Engineer: The site on MORN repeat-containing protein 2 mixes aromatic and aliphatic side chains with polar and charged ones. How does a binder cover such a surface without burying polar groups unpaired? We start from an 87-residue minibinder.

Target: MPAPPVLKGVYIFPNGDRYDGEYVMIDGNLQRNGYGTHTTPDGHRYEGQWIADRMLGKGCLTHPSGASYDGEFMDNKFHGRGKYSWPDGSYVMCNFNDNLLNGQGTYVDPRGQAWVGNFNKLQANNLRFVLNMKT

Starting binder: MDKKEIKEIKKLAKEIVKKKGKIDKKFIKKIIKKYDKIYKRLSKKHPSDSPSSALKRLTFSGYKIELIILLILLGSEEEYEELLKNN

Predicted structure:
């Protein structure tokens, strides 16, 4: 069976959210599917891949604070390889599972100092300071 | 409302780590508990798995990630305290 045709356009939801991108029509309902940008009136923004109305694949989520996640998503969650950045210039690059750090990663603080280790929820193993003064 | 509360808790945790040299795990865990309480309230406010609700929950997950990193850094207390002695 061929997949439904992918359409493209802008849709404004009743709650004020805005979607600009690719979608399909399933039983008369719009489903985000393909590449697109979804924004909220509060300033949340996701730009990336969608499958069946879910963030899945590569994308970038920007919070109203200016913090952002750039990486892989699964089922509307941070999942896989990604980079979480904060407005003060700090960031973490790690694998994520169910929105939490899970695997080998690097945290760089606002001063550019790096810490490398294996992050697992509330713990890190073999965390080592790595001099990264040259940002 | 909720993003301001989260931002203030997050800023407080960072300021405490920066200003003192000896921040214990108990204090950071207390901040994480306040964050989890706010997260639970927002999850009830936005219970569906719609993209709009997911975006708001992911914002909270991001704030929690920063607090967890701060806790992890403090959780390596011997290494962290040694670094503070050498600074």
């Amino acid at each position: 069976m061929p997949a439904p045709p992918v359409l493209k356009g802008v849709y404004i939801f009743p709650n004020g959210d805005r979607y600009d991108g690719e979608y399909v029509m399933i039983d008369g309902n719009l489903q985000r599917n393909g590449y697109g940008t979804h924004t909220t009136p509060d300033g949340h923004r996701y730009e990336g891949q969608w499958i069946a109305d879910r963030m899945l694949g590569k994308g970038c989520l920007t919070h109203p604070s200016g913090a952002s996640y750039d990486g892989e998503f699964m089922d509307n969650k941070f999942h896989g390889r990604g980079k979480y950045s904060w407005p003060d210039g700090s960031y973490v690059m790690c694998n994520f599972n169910d929105n939490l750090l899970n695997g080998q990663g690097t945290y760089v603080d606002p001063r550019g100092q790096a810490w490398v280790g294996n992050f697992n929820k509330l713990q890190a193993n073999n965390l080592r300071f790595v001099l990264n003064m040259k940002t | 409302m909720d993003k301001k509360e989260i931002k203030e808790i997050k800023k407080l945790a960072k300021e405490i780590v920066k200003k003192k040299g000896k921040i214990d795990k108990k204090f950071i865990k207390k901040i994480i508990k306040k964050y989890d309480k706010i997260y639970k309230r927002l999850s009830k406010k936005h219970p569906s798995d719609s993209p709009s609700s997911a975006l708001k929950r992911l914002t909270f997950s991001g704030y929690k990630i920063e607090l967890i990193i701060l806790l992890i850094l403090l959780g390596s207390e011997e290494e962290y305290e040694e670094l503070l002695k050498n600074n």

Analyst: Every structure and outcome here is computed, and none is measured. Each step modifies the reference, meaning the best design so far, and is compared with it. Substitutions are always in the binder, whose third helix initially makes most of the contact.

Engineer: What does Ser61 to Gln, in that helix, do to affinity?

Analyst: It leaves predicted affinity about the same, so the reference stands. Serine hydrogen-bonds to target Asn99, while glutamine only rests against it. Binder Asp49 also loses a backbone hydrogen bond to target Asn76. Neither bond seems decisive here.

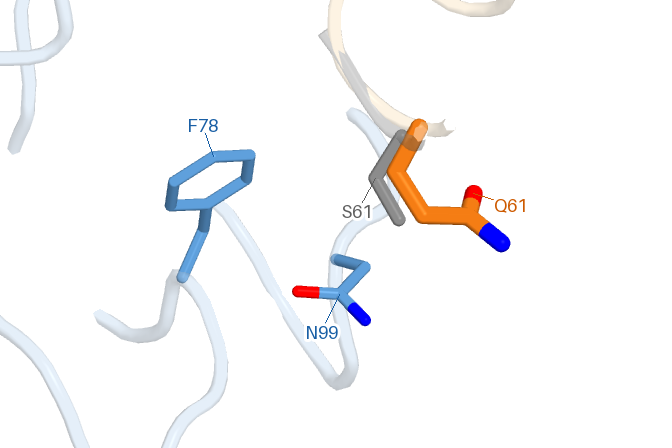
Ser61 to Gln beside target Phe78 and Asn99, with the old side chain gray, the new one orange and target residues blue. The close-ups each come from a single predicted structure, whose polar contacts are dashed; the text follows the consensus of the predictions, so the two can differ.

Engineer: In which direction do Pro51 to Gln and Ser52 to Arg push binding?

Analyst: Hardly anywhere, by prediction, and neither is kept. Early in the third helix, Gln51 retains proline's contacts with target Arg32 and Trp50 and adds His38. Arg52 replaces a hydrogen bond to target Asp17 with a salt bridge and bonds to the backbone of Asn15. However, binder Asp49 loses its links to target Arg54 and Asn76, so gains and losses may cancel.

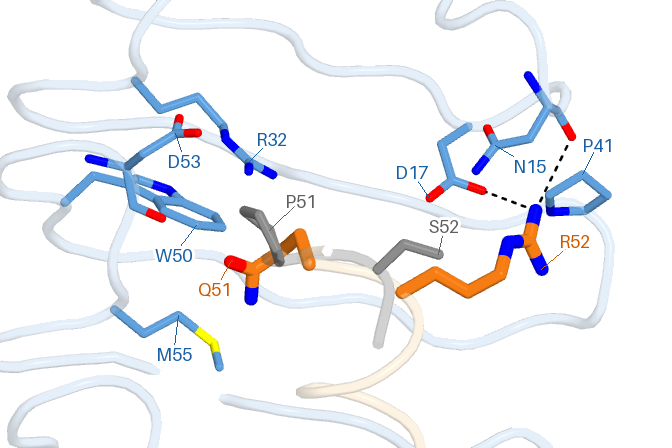
Pro51 to Gln and Ser52 to Arg, with target Asn15, Asp17, Arg32 and Trp50.

Engineer: What would you expect from Gly62 to Ile with Glu66 to Ile?

Analyst: Expect weaker binding, so both are dropped. In the reference, mid-helix Gly62 grazes target His63, Phe78, Tyr84 and Trp86, and binder Glu66 hydrogen-bonds to that tryptophan. The variant cannot be placed reliably on the target. Crowding or the loss of a polar partner could be responsible.

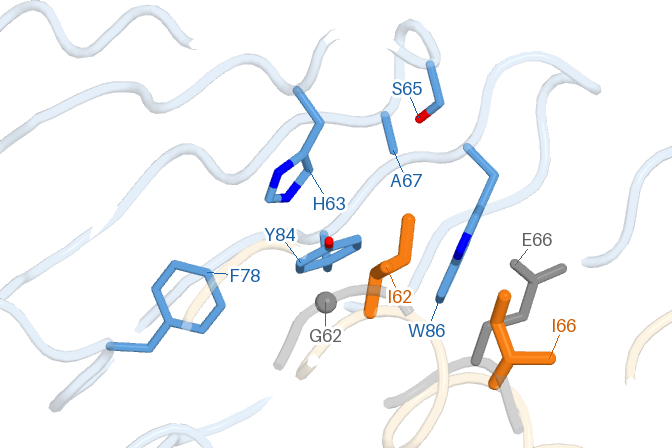
Gly62 to Ile and Glu66 to Ile, with target His63, Phe78, Tyr84 and Trp86.

Engineer: Summarise the consequence of Thr59 to Glu with Leu83 to Tyr.

Analyst: Enhanced predicted binding, and this becomes the reference. Glu59 keeps threonine's hydrogen bond to target His44, touches His63 without bonding to it any longer, and reaches Pro64. Binder position 83, in the fourth helix, has no consistent contact before or after. The contacts do not clearly explain the gain, and neither substitution can be credited alone.

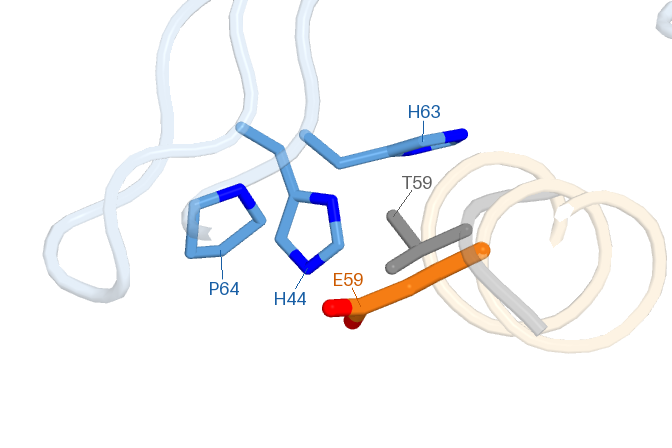
Thr59 to Glu, with target His44, His63 and Pro64.

Engineer: Is binding lost with Gly62 to Asp and Leu73 to Ile?

Analyst: Yes, predicted binding declines, and the pair is discarded. Where glycine only brushes target Tyr84, aspartate hydrogen-bonds to it and to Trp86. But the binder shifts, its Ser61 leaves target Asn99, and its Ile73 touches target Tyr107 without leucine's reach to Trp115. The new bonds may not repay the cost of squeezing a charge among aromatic rings.

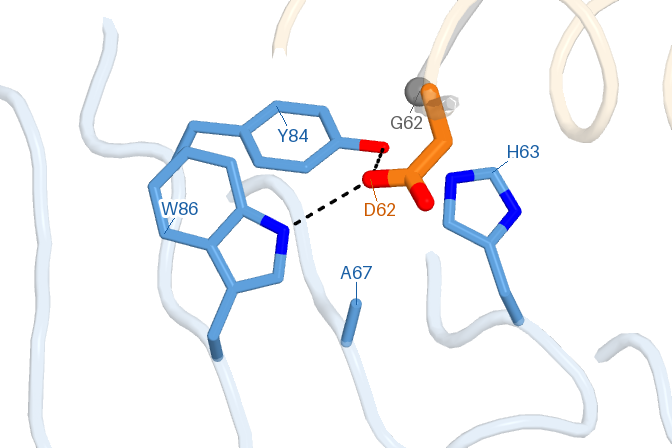
Gly62 to Asp, with target His63, Tyr84 and Trp86.

Engineer: What does Gly75 to Ile do to affinity?

Analyst: It raises predicted affinity, and Ile75 joins the reference. Glycine, at the end of the third helix, has no lasting contact, and isoleucine only skims target Leu122. That explains little, though replacing a flexible glycine may steady the helix.

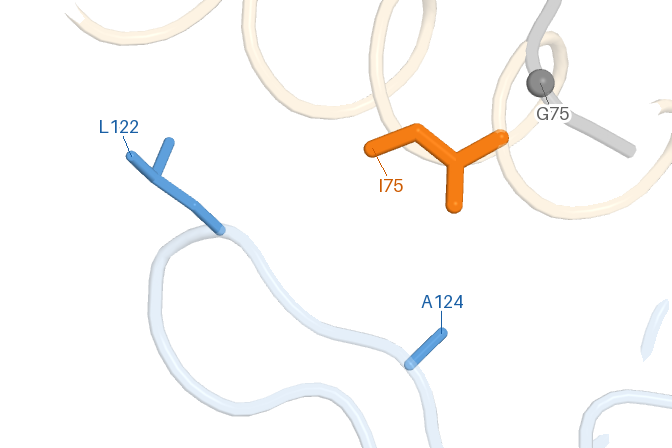
Gly75 to Ile, with target Leu122 and Ala124.

Engineer: Which way does Leu55 to Phe push binding?

Analyst: Downward in the prediction, so leucine stays. It sits against target His44, Met55 and Leu61. Phenylalanine keeps those neighbours and adds target His38, Thr40 and Tyr46. Touching more residues need not mean fitting better, and the rigid ring may crowd this pocket.

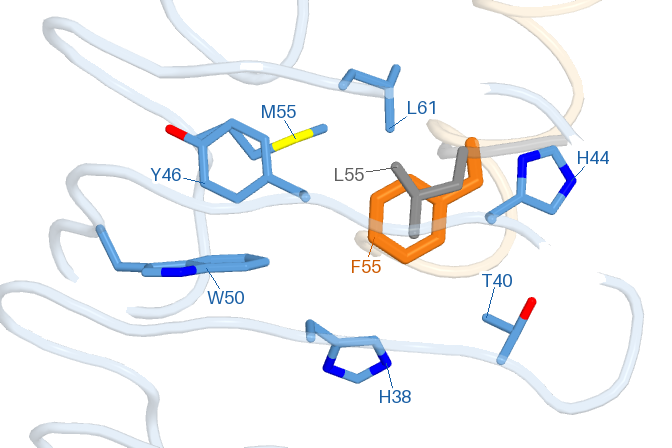
Leu55 to Phe, with target His38, Thr40, His44, Tyr46, Met55 and Leu61.

Engineer: What should I expect from Glu59 to Thr with Ile69 to Lys?

Analyst: Expect much weaker binding, with no dependable bound arrangement, so the reference holds. There, Glu59 bonds to target His44, and binder Ile69 nestles among target Val92, Leu101, Tyr107 and Phe119. Since the starting binder accommodates Thr59, the likelier cause is lysine's charge in a hydrophobic patch, though this step does not isolate it.

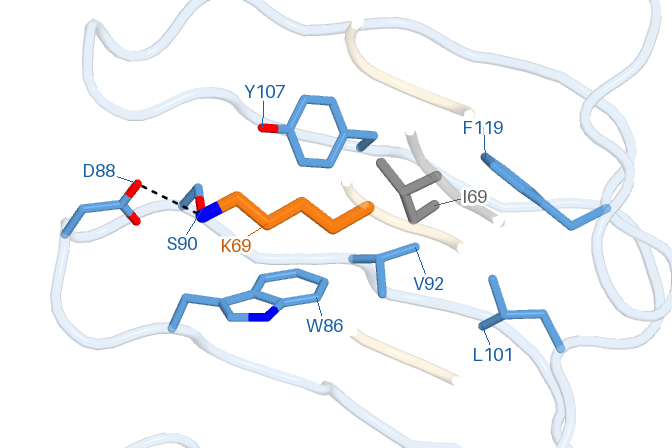
Ile69 to Lys, with target Val92, Leu101, Tyr107 and Phe119.

Engineer: Sum up the effect of Gly62 to Asn with Ile65 to Glu.

Analyst: Greatly reduced predicted binding, and neither is retained. Binder Ile65 lies against target Phe78, Tyr84, Trp86, Phe96 and Leu101, while binder Gly62 just meets that tyrosine. The variant has no trustworthy placement. Stripping water from a carboxylate in this cluster is probably costly, and asparagine may add crowding.

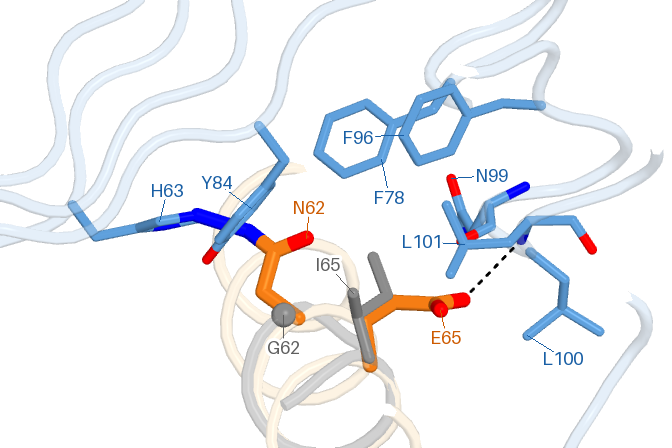
Ile65 to Glu and Gly62 to Asn, with target Phe78, Tyr84, Phe96 and Leu101.

Engineer: Is binding lost with Ile72 to Met and Ser76 to Asn?

Analyst: No, it is predicted to strengthen, and both enter the reference. Met72 keeps isoleucine's contact with target Phe119 but trades Leu122, Gln123 and Ala124 for Phe129 and Leu131. In the following loop, binder Asn76 meets target Leu131, whereas serine has no regular partner. Binder Ile28 and Ile75 also gain target Phe129, and binder Tyr80 gains target Trp115. Together the substitutions seem to gather more hydrophobic surface around this end of the helix.

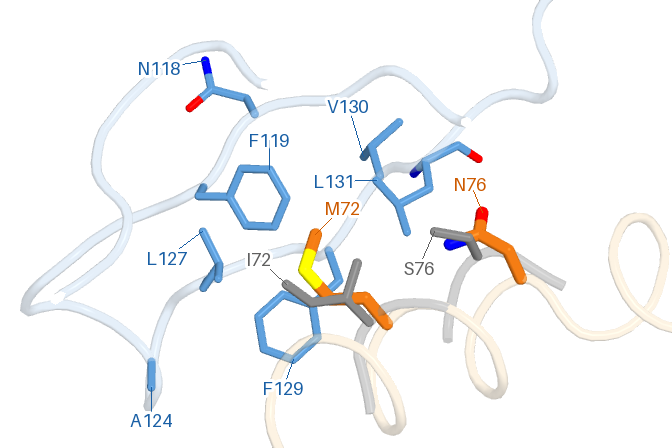
Ile72 to Met and Ser76 to Asn, with target Phe119, Phe129 and Leu131.

Engineer: What do Ile65 to Val and Ile68 to Thr do to affinity?

Analyst: They reduce predicted affinity sharply and are set aside. Valine, one carbon smaller, loses target Phe78 and Phe96. Binder Thr68 touches target Leu101 and Leu122, where isoleucine has no persistent contact. Binder Ile28 and Met72 also lose target Phe129 and Leu131, respectively. An underfilled cluster and a hydroxyl beside leucines could both contribute.

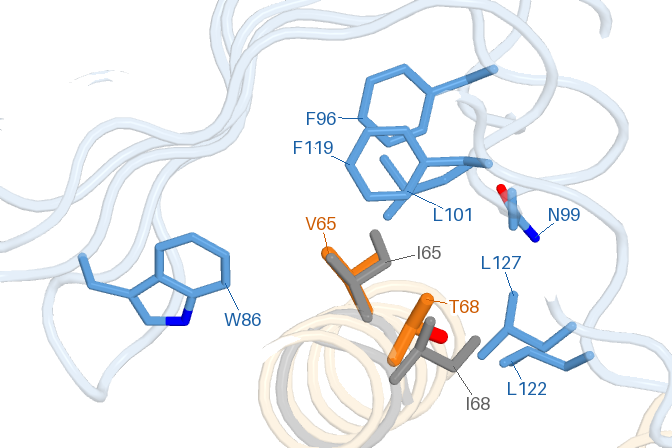
Ile65 to Val and Ile68 to Thr, with target Trp86, Phe96, Leu101 and Leu122.

Engineer: In which direction does Ile65 to Val push binding when paired with Lys64 to Arg?

Analyst: Downward, as modelled, leaving the reference unchanged. Arginine rests on target Leu100 just as lysine does. Valine keeps target Trp86 and Leu101 but loses Phe78, Tyr84 and Phe96. Both valine variants shed aromatic contacts, which points toward the shorter side chain, although neither tests it alone.

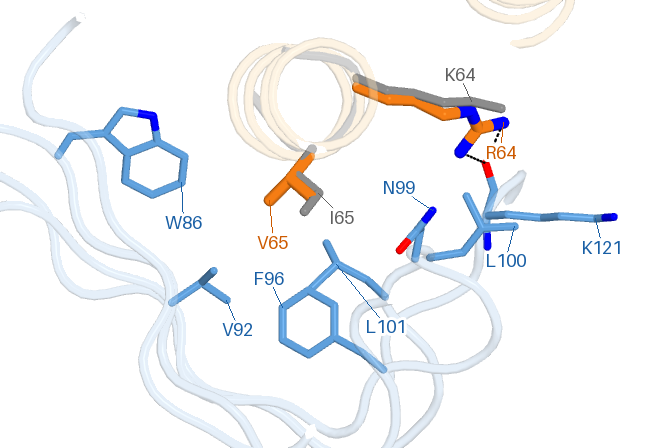
Ile65 to Val and Lys64 to Arg, with target Trp86, Phe96, Leu100 and Leu101.

Engineer: What would you expect from Ala54 to Asp with Ile75 to Ser?

Analyst: Expect far weaker binding, so neither carries forward. Aspartate adds a hydrogen bond to target Asn76, which alanine simply touches. Serine gives up target Phe129, as do binder Ile28 and Met72. The methionine also leaves target Leu131 and meets Tyr107, Ala124 and Leu127. Disrupting this hydrophobic group plausibly outweighs the new bond, though aspartate may have its own cost.

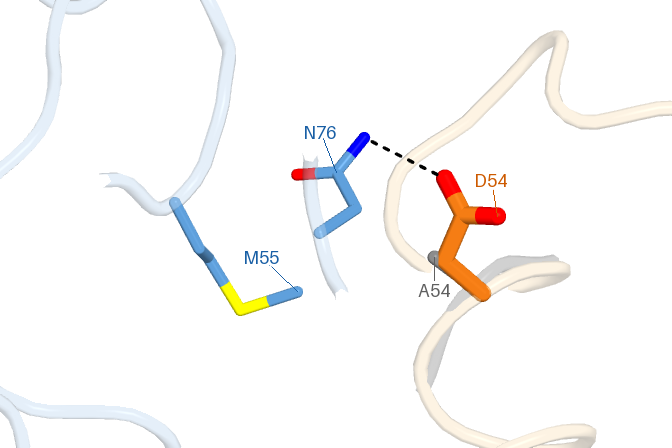
Ala54 to Asp, with target Met55 and Asn76.

Engineer: Summarise the consequence of binder Asn76 to Tyr with Glu79 to Val.

Analyst: Essentially unaltered predicted binding, and the reference stays. Tyrosine exchanges target Leu131 for Trp115 and Phe129, hydrogen-bonding to the latter's backbone. Valine, in the fourth helix, loses glutamate's contact with target Trp115, while binder Ile28 and Tyr83 lose target Phe129 and Met133, respectively. It looks like an even trade.

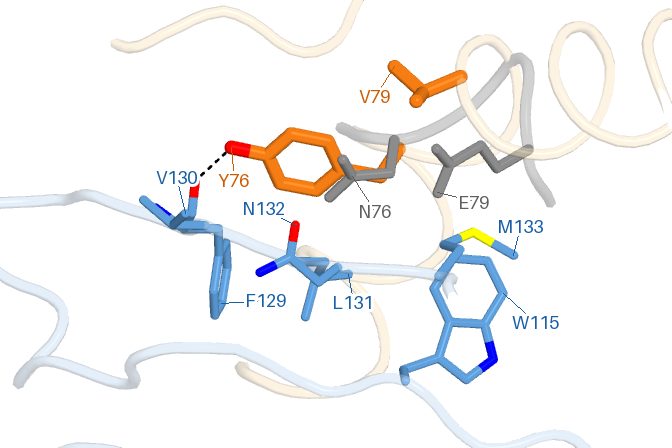
Asn76 to Tyr and Glu79 to Val, with target Trp115, Phe129, Leu131 and Met133.

Engineer: Is binding lost with Ile65 to Ala?

Analyst: Yes, computed binding declines, so isoleucine remains. Alanine still touches target Trp86 and Leu101 but cannot reach Phe78, Tyr84 or Phe96. Binder Glu59 and Ser61 lose their hydrogen bonds too. This substitution comes alone, so it supports more directly the idea that the aromatic cluster needs filling.

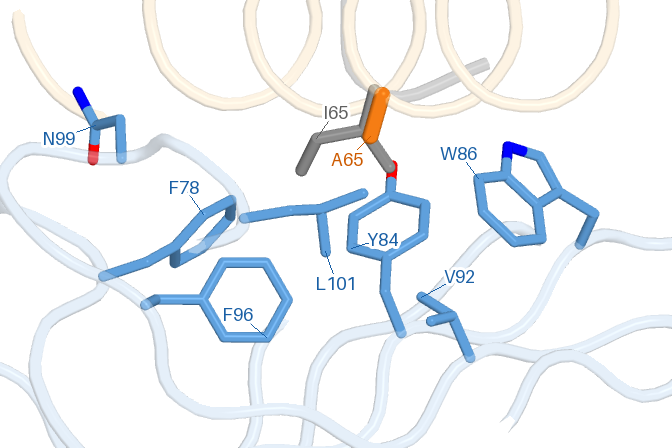
Ile65 to Ala, with target Phe78, Tyr84, Trp86, Phe96 and Leu101.

Engineer: What does Gly62 to Trp do to affinity?

Analyst: It cuts predicted affinity severely, and glycine is kept. In place of a glancing contact with target Tyr84, tryptophan presses on His63, Ala67, Ser68 and Tyr84. Binder Leu55 loses target His44, binder Ser61 loses its bond to target Asn99, and binder Arg57 nears the like charge of target Lys77. Bulk here probably stops the helix from seating closely, consistent with the other replacements of this glycine.

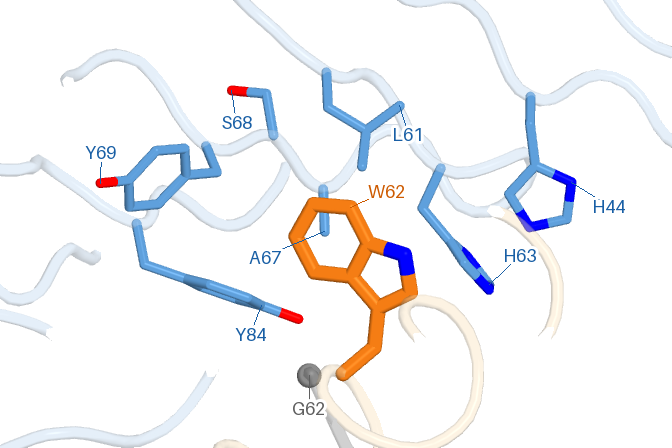
Gly62 to Trp, with target His63, Ala67, Ser68 and Tyr84.

Engineer: Which design comes out best overall?

Analyst: The one carrying Thr59 to Glu, Ile72 to Met, Gly75 to Ile, Ser76 to Asn and Leu83 to Tyr. It is predicted to bind far better than the start, and its interface is modelled with confidence.

Final binder: MDKKEIKEIKKLAKEIVKKKGKIDKKFIKKIIKKYDKIYKRLSKKHPSDSPSSALKRLEFSGYKIELIILLMLLINEEEYEEYLKNN

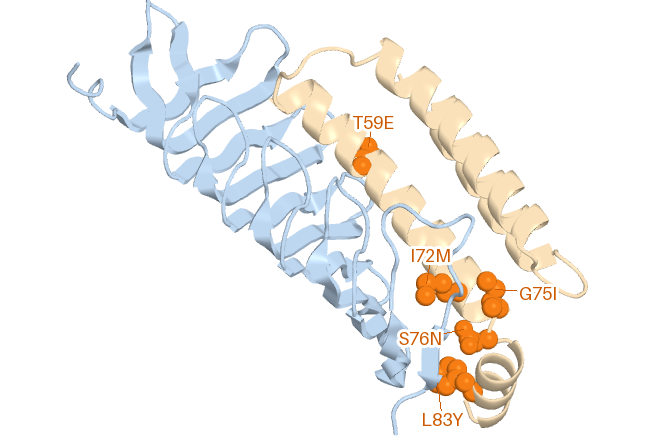
The whole final complex, with the target pale blue, the binder pale orange and side chains that differ from the start as orange spheres.

Engineer: So what does this target want from a binder?

Analyst: The predictions favor a closely seated helix with a hydrophobic face, formed by binder Leu55, Leu58, Ile65, Ile69, Met72, Leu73 and Ile75. Size matters along it: leucine over phenylalanine at 55, glycine at 62, and isoleucine at 65 to fill the target's aromatic cluster. Binder Met72 and Ile75, helped by Ile28, extend the packing to target Phe129.

Polar contacts border that face. Binder Asp49 pairs with target Arg54, and binder Glu59, Ser61 and Tyr83 hydrogen-bond to target His44, Asn99 and Asp109, respectively, though their individual worth is uncertain.

The predictions disfavor a side chain at binder position 62, a smaller one at 65 and, judging from paired substitutions, charge at 65 or 69 or a small polar residue at 75. They favor preserving the hydrophobic fit over adding hydrogen bonds or contacts at its expense.